Fitting a nanobody to a GNAT acetyltransferase

How do you grip a surface that mixes greasy side chains, exposed backbone and charged arginines? Each calls for a different partner, and burying a polar group without one is costly. That is the problem posed by this site on a GNAT family acetyltransferase from Streptomycetaceae. Every structure and binding effect here is computed, not measured.

Target sequence: MTRVVVERWQVLRTVRLRALADSPGAFGATWQGEQRQPEAFWRARAEQGCWFLAHDGGGHPVGVVAAVAAPSGEPAERQLDAMWVEPRWRGRGVGEALAGAVLAWAAEQGADRVSLTVVDGNDAARGLYLRLGFRPTGEREPRPRDPGRWRERMRVGLAGPGSGLAGARGR

Starting nanobody: QVQLQESGGGLVQPGGSLRLSCAASGDIFFYYSGGWYRQSPGKQRELVATIRDDDSTYHVYSVKGRFTISRENAKNAWYLQMNSLKPEDTGVYYCHAEGELLPPSWGQGTQVTVSS

Folding the sequences together gives this model.
């Protein structure tokens, strides 16, 4: 599990474009729209949030996630976003490890909760987040491009400052 | 942050046309979708049309064939051409932008009134 620094924007671009190509329905942005973007875009994207990569035994990226500011704007809340795991690596704990890195990072930043959205019908992702302690908030929103499909907001509370969560950093 | 400003609303007779414009300023770098919503009195705000970063478009059934969304990337703008307007199209029209890893942005709205 590694954190992406802005100087590594090319690695982020590579894995993000693979995610968009693999799962075009899971993201708002498109492969076509992002592949044509310049270096300045990717450097800014790397700074937009805290990005984590998972790697296979050969050092190749097989999963990605971002931790970003929550839509609420509250500094005590962070959002888990942009989760993707290479299809051949799904069901092997990679998503759990990536989400764990976000939770550990949020706790280190002094946040007391993490939220995310999951598209209705994505039972695998929903099951993953439930196992990690996320619970539905009751908030739902339609997807702008596909208004017949909905997203459900889920949230998990974190222990206060100084307590650790399991993750890349461990305790 | 991005700021959105609508223009082009007004009063028009049934069957007439209007062209709404949305100008975006500020940090638009990560927005992948532009769109239009509308709200009639006493009703919820509803989607009208969207255009994505690959130029694909979506129009709600009630306006399909009458309204056309388009964009002009050089000006950071998108447009809603509204033809064959009906009284049912009356409402406040809001431009809307969706970005990756960002909350959505909204304009302040422009009034469209279709009345004889």
């Amino acid at each position: 599990m590694t954190r992406v620094v802005v100087e590594r924007w090319q690695v982020l671009r590579t894995v993000r474009l693979r995610a968009l190509a693999d799962s075009p329905g899971a993201f708002g942005a498109t492969w076509q729209g992002e592949q044509r973007q310049p270096e300045a875009f990717w450097r800014a994207r790397a700074e937009q949030g805290c990005w984590f990569l998972a790697h296979d035994g050969g050092g190749h990226p097989v999963g990605v996630v971002a931790a970003v500011a929550a839509p609420s704007g509250e500094p005590a809340e962070r959002q888990l976003d942009a989760m993707w795991v290479e299809p051949r690596w799904r069901g092997r704990g990679v998503g759990e490890a990536l989400a764990g890195a976000v939770l550990a990072w949020a706790a280190e930043q002094g946040a007391d909760r993490v939220s995310l959205t999951v598209v209705d019908g994505n039972d695998a992702a929903r099951g993953l987040y439930l196992r990690l302690g996320f619970r539905p908030t009751g908030e739902r929103e339609p997807r702008p491009r596909d208004p017949g499909r909905w997203r459900e907001r889920m949230r998990v509370g974190l222990a206060g400052p100084g307590s650790g969560l399991a993750g890349a950093r461990g305790r | 942050q991005v700021q959105l400003q609508e223009s082009g609303g007004g009063l028009v007779q049934p069957g007439g046309s209007l062209r709404l414009s949305c100008a975006a300023s500020g940090d638009i770098f990560f927005y992948y979708s532009g769109g239009w919503y509308r709200q009639s009195p006493g009703k919820q705000r509803e989607l009208v049309a969207t255009i994505r970063d690959d130029d694909s478009t979506y129009h709600v059934y009630s306006v399909k064939g009458r309204f056309t969304i388009s964009r002009e990337n050089a000006k950071n703008a998108w447009y809603l051409q509204m033809n064959s307007l009906k009284p049912e199209d009356t409402g406040v029209y809001y431009c809307h932008a969706e970005g990756e890893l960002l909350p959505p942005s909204w304009g302040q709205g422009t009034q469209v009134t279709v009345s004889s």

Numbering runs sequentially along each chain, not by an antibody scheme. Initially, the binder's CDR1 loop rests Phe29 and Phe30 against the target helix carrying Phe41. CDR2 hydrogen-bonds to the target loop from Gly28 to Thr30, while CDR3 reaches target Arg16 and Trp51. Each round makes replacements in the parent, the best binder so far.

What does Phe29Leu + Tyr32Glu + Arg52Tyr do?

Prediction: It ranks far worse. In the parent, these residues touch the target's Phe41 helix, Gly28, Ala29 and Arg145. The variant cannot be placed reliably, so its contacts are unknown and no single replacement can be blamed.

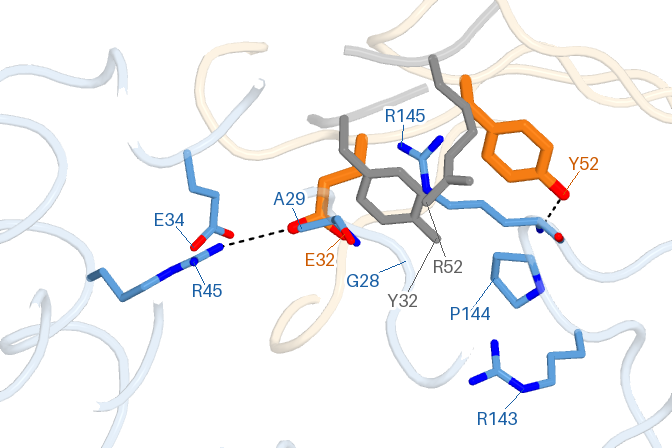
Tyr32Glu + Arg52Tyr near target Gly28, Ala29 and Arg145, with old side chains gray, new ones orange and target residues blue. Only one of the repeated predictions is pictured each time, with dashes for its possible hydrogen bonds; the text counts only contacts that most of the models share.

How does Arg52Ser + Asp54Gln + Ser56Thr, all in CDR2, fare?

Prediction: The variant is inferior by the score. All three new side chains meet target Arg145, but the binder shifts, losing hydrogen bonds from its positions 52 and 53 to the backbone of target Gly28 and Thr30. The added packing probably cannot repay that loss.

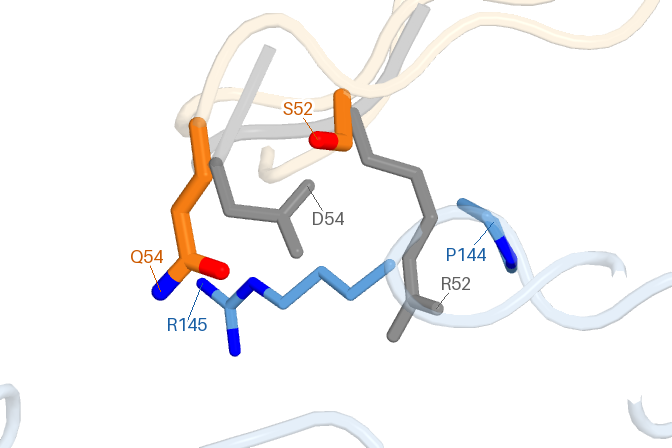
Arg52Ser + Asp54Gln beside target Pro144 and Arg145, with the parent overlaid on the new pose.

What about Phe29Val + Asp54Tyr + Leu102Arg?

Prediction: This ranks worse. Binder Val29 keeps target Phe41 but loses Ala40, and Tyr54 leaves target Thr30. Although binder Arg102 settles against target Gln48, Phe30 loses that same neighbor, and Arg52 gives up its bond to target Gly28.

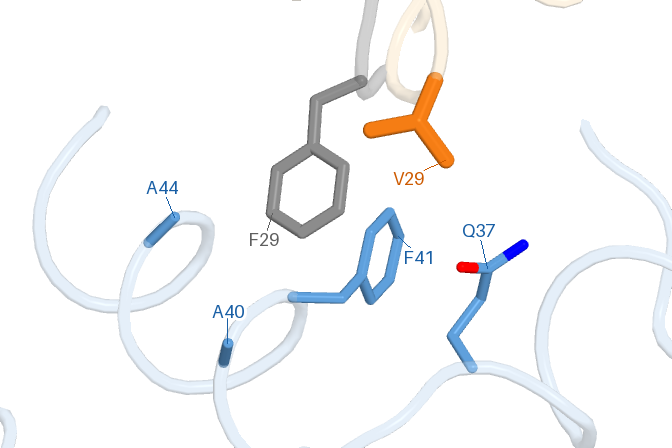
Phe29Val with target Gln37, Ala40, Phe41 and Ala44.

Where does Tyr32Arg + Asp53Asn land?

Prediction: It ranks far worse, with no dependable binding geometry. The parent's Asp53 hydrogen-bonds to both the backbone and side chain of target Thr30. Neutralizing it while adding an arginine may suit this arginine-rich site poorly.

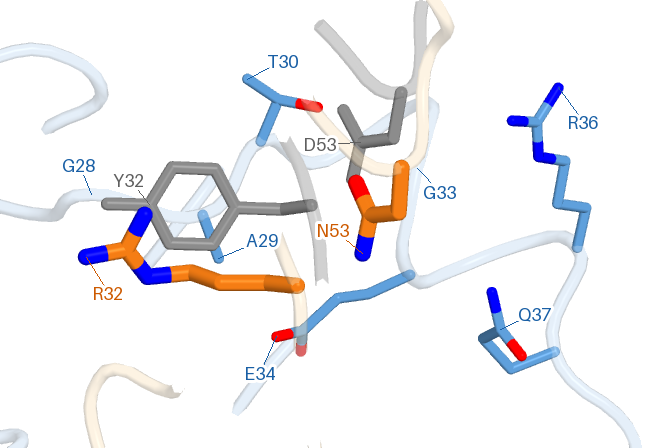
Tyr32Arg + Asp53Asn near target Gly28, Ala29, Thr30 and Arg36.

What follows from Asp54Val + Leu101Ser?

Prediction: By the score, the pair is far inferior, and its placement is uncertain. The parent's Leu101 nestles among target Gln48, Trp51, Val68 and Asp81. A small, polar serine would plausibly underfill that space, though replacing binder Asp54, which touches target Thr30, may also matter.

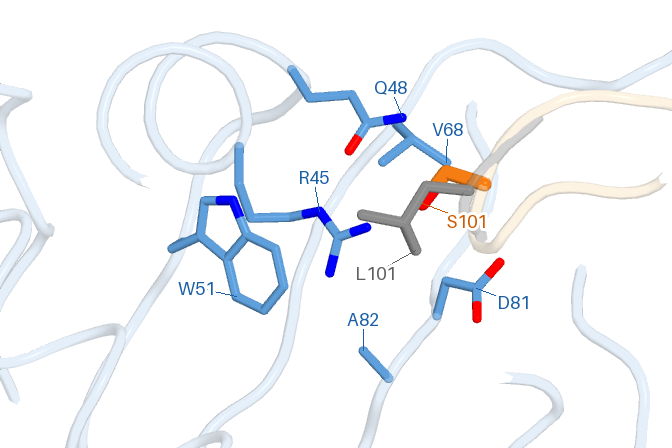
Leu101Ser near target Trp51, Val68 and Asp81, with the variant overlaid on the parent's pose.

How does Asp54Arg + Tyr58His compare?

Prediction: It ranks far worse. The old side chains touch target Thr30 and Pro147, respectively, while neither new one finds a lasting partner. Binder Asp53 also loses its bond to the backbone of target Thr30, suggesting that the disturbance spreads along CDR2.

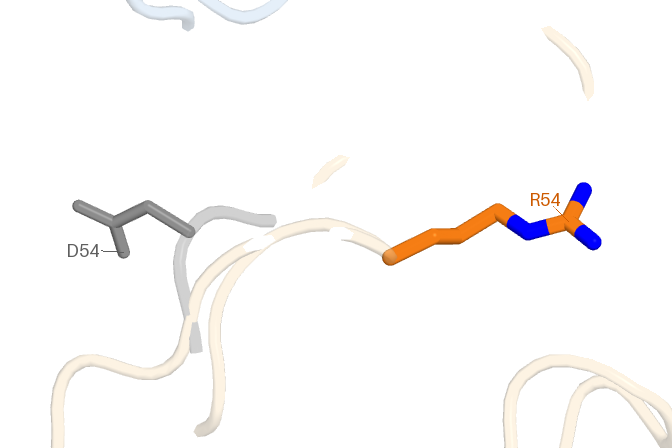
Asp54Arg, with the parent overlaid on the new pose and no target residue near enough to draw.

What happens with Phe30Leu + Tyr32Asp?

Prediction: The ranking is about level, and the parent stays. Binder Leu30 holds target Phe41 and Ala44 but no longer reaches Arg45 or Gln48. Binder Asp32 stays against target Gly28 and Ala29 and gains a hydrogen bond to the latter's backbone, while binder Glu100 loses one there. Gains and losses may cancel.

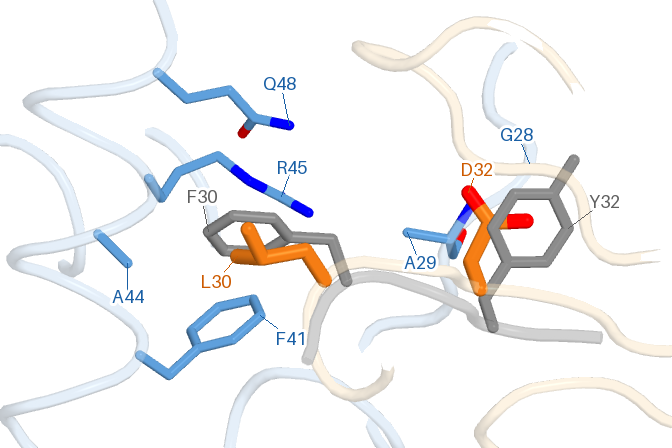
Phe30Leu + Tyr32Asp with target Gly28, Ala29, Phe41 and Ala44.

And Arg52Lys + Asp53Arg?

Prediction: This pair ranks far worse, and no trustworthy complex emerges. Both original residues hydrogen-bond to the target's Gly28 to Thr30 loop. Lysine preserves the charge at binder position 52, but arginine reverses it at 53 and probably cannot replace aspartate as an acceptor.

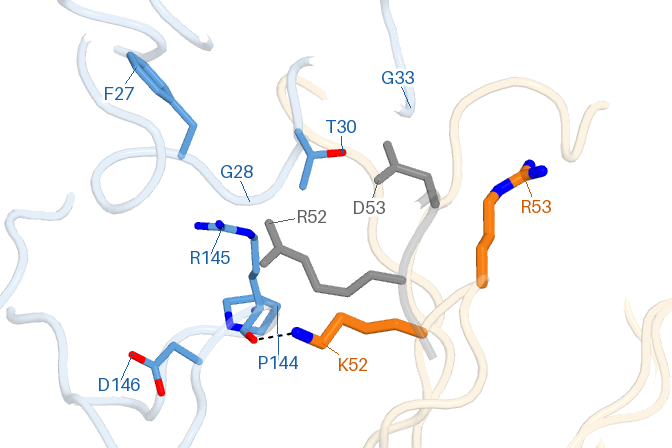
Arg52Lys + Asp53Arg near target Gly28, Thr30 and Arg145.

What is the effect of Phe29Val + Tyr32Ile?

Prediction: The result is inferior by the score. Binder Val29 again loses target Ala40, while Ile32 touches target Gly28 and Ala29 just as tyrosine does. Such similar contacts leave the decline largely unexplained.

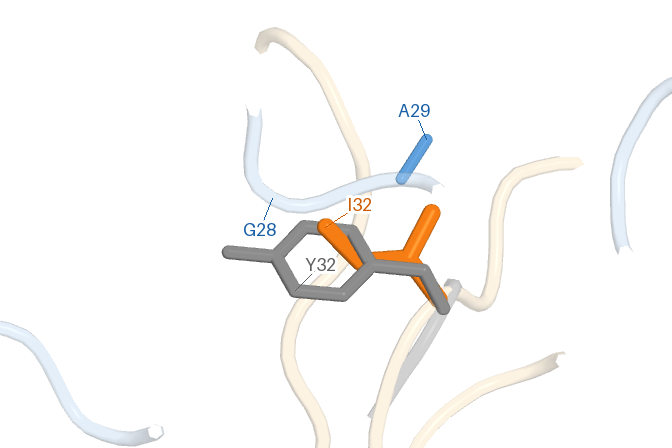
Tyr32Ile beside target Gly28 and Ala29.

How does Asp54Glu + Leu101Asp do?

Prediction: It ranks far worse, with its position on the target unresolved. Binder residue 54 keeps its charge, but 101 trades hydrophobic packing for an acid that could repel target Asp81. That is a plausible cause, although this round does not isolate it.

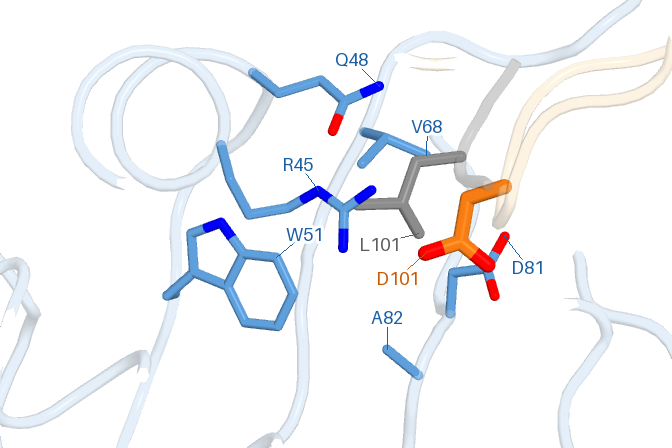
Leu101Asp near target Trp51, Val68 and Asp81, with the variant overlaid on the parent's pose.

What comes of Phe30Asn + Asp54Gly + Tyr58Phe?

Prediction: The trio is far inferior by the score and has no convincing placement. The parent's Phe30 covers target Phe41 and Ala44, a job that polar asparagine may do badly. Glycine could also loosen CDR2, where the other two original residues meet target Thr30 and Pro147.

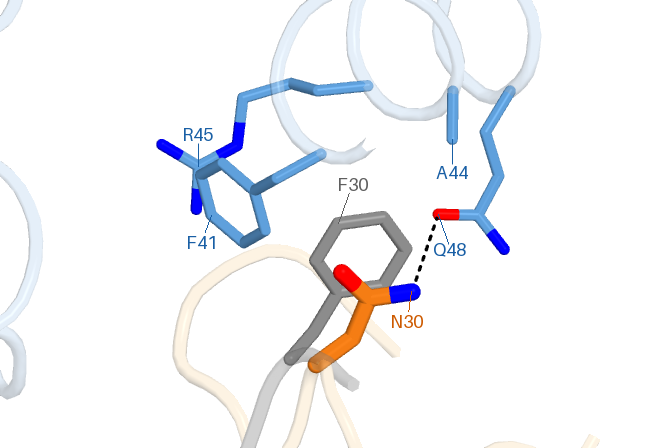
Phe30Asn with target Phe41, Ala44, Arg45 and Gln48.

Where does Tyr58Lys + Leu102Ile land?

Prediction: It ranks better and becomes the parent. Binder Lys58 gives up tyrosine's contact with target Pro147, and Ile102, like leucine, only grazes target Gln48. Elsewhere, binder Asp55 gains a salt bridge to target Arg36, so the benefit may be indirect.

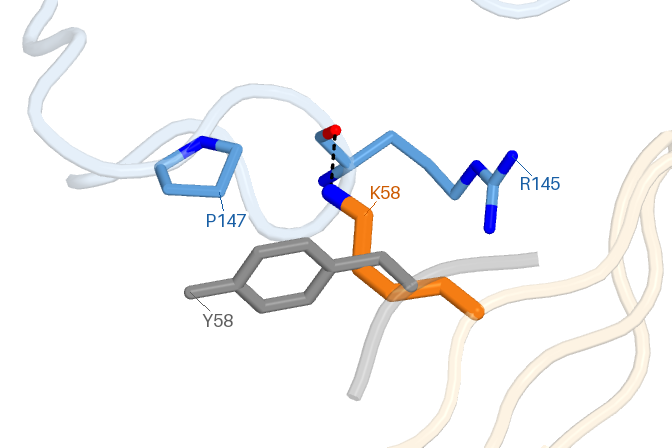
Tyr58Lys near target Arg145 and Pro147.

What does Tyr32Met + Arg52Thr do to this parent?

Prediction: The variant ranks far worse and is dropped. Binder Met32 leaves target Gly28 and Ala29, and Thr52 keeps target Arg145 but loses the Gly28 hydrogen bond. The binder shifts, taking its Phe30 off target Phe41 and Ala44, which suggests that the original pair helps set its orientation.

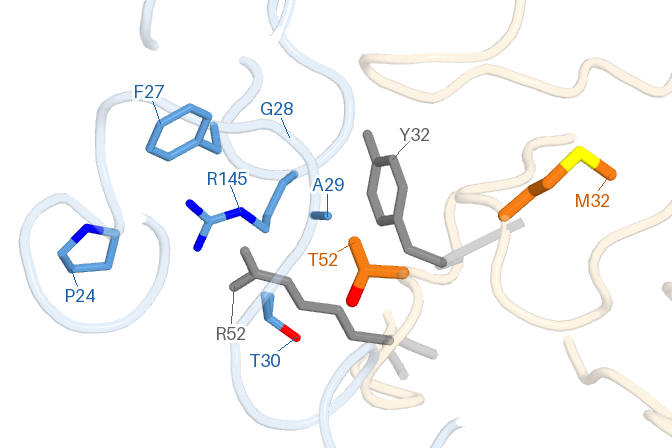
Tyr32Met + Arg52Thr near target Gly28, Ala29, Thr30 and Arg145.

How does Phe29Ala + Thr57Leu + Pro104Ser fare?

Prediction: Superior by the score, it takes over as parent. Binder Ala29 merely brushes target Gln37 and Phe41, whereas phenylalanine rests on Ala40 and Phe41. Binder positions 57 and 104 have no stable target partner before or after. The ring looks dispensable in this combination, but the contacts do not clearly explain the gain.

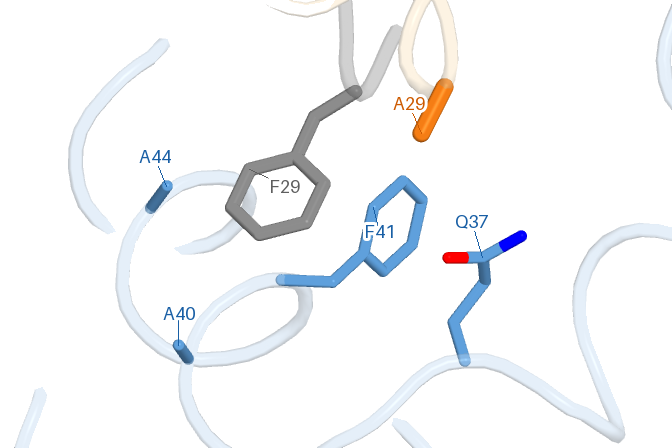
Phe29Ala with target Gln37, Ala40, Phe41 and Ala44.

What about Gly34Leu + Gly99Ser?

Prediction: This ranks better, and both replacements are kept. Neither position consistently touches the target before or after. Binder Glu100 switches its salt bridge from target Arg16 to Arg143 and loses its bond to target Ala29, while Leu101 leaves target Val68. Replacing flexible glycines may reshape or stiffen CDR1 and CDR3.

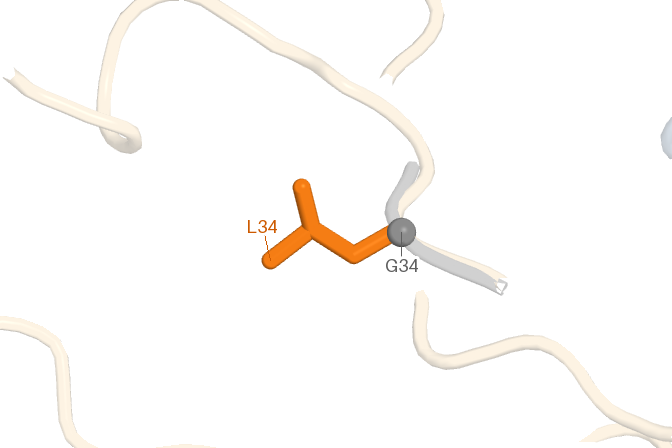
Gly34Leu, with no target residue near enough to draw.

The best design carries Phe29Ala + Gly34Leu + Thr57Leu + Tyr58Lys + Gly99Ser + Leu102Ile + Pro104Ser. It ranks far better than the start, and its interface is modelled with confidence.

Final sequence: QVQLQESGGGLVQPGGSLRLSCAASGDIAFYYSLGWYRQSPGKQRELVATIRDDDSLKHVYSVKGRFTISRENAKNAWYLQMNSLKPEDTGVYYCHAESELIPSSWGQGTQVTVSS

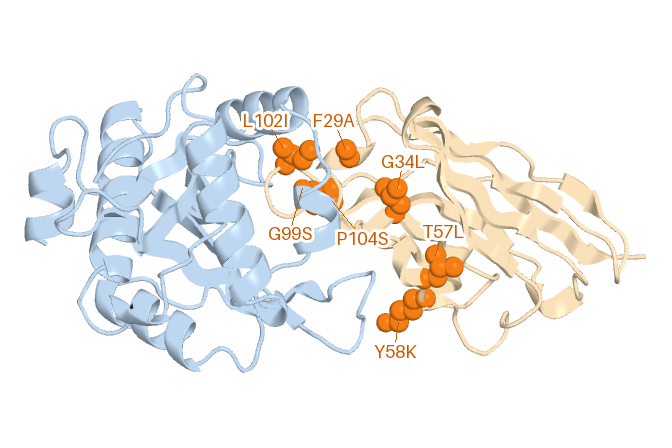
The final complex, with the target pale blue, the binder pale orange and replaced side chains as orange spheres.

The predictions favor a binder that hydrogen-bonds to the target's exposed loop: Arg52 and Glu100 to the backbone of target Gly28, and Asp53 to target Thr30. They also favor nonpolar side chains at binder position 30, against target Phe41 and Ala44, and at 101, against target Trp51. Binder position 32 lies on target Gly28 and Ala29, where tyrosine serves and aspartate is tolerated alongside Leu30.

Complementary charges complete the final model, with binder Asp55, Lys58 and Glu100 paired to target Arg36, Asp146 and Arg143. Binder Tyr37, His96, Glu98 and Trp106 gather around target Pro144.

Because replacements always come in groups, warnings about individual positions remain inferences. Still, the predictions argue against replacing binder Arg52, Asp53 or Asp54, or putting small polar residues at 30 or 101. They favor keeping those central contacts and varying the positions around them.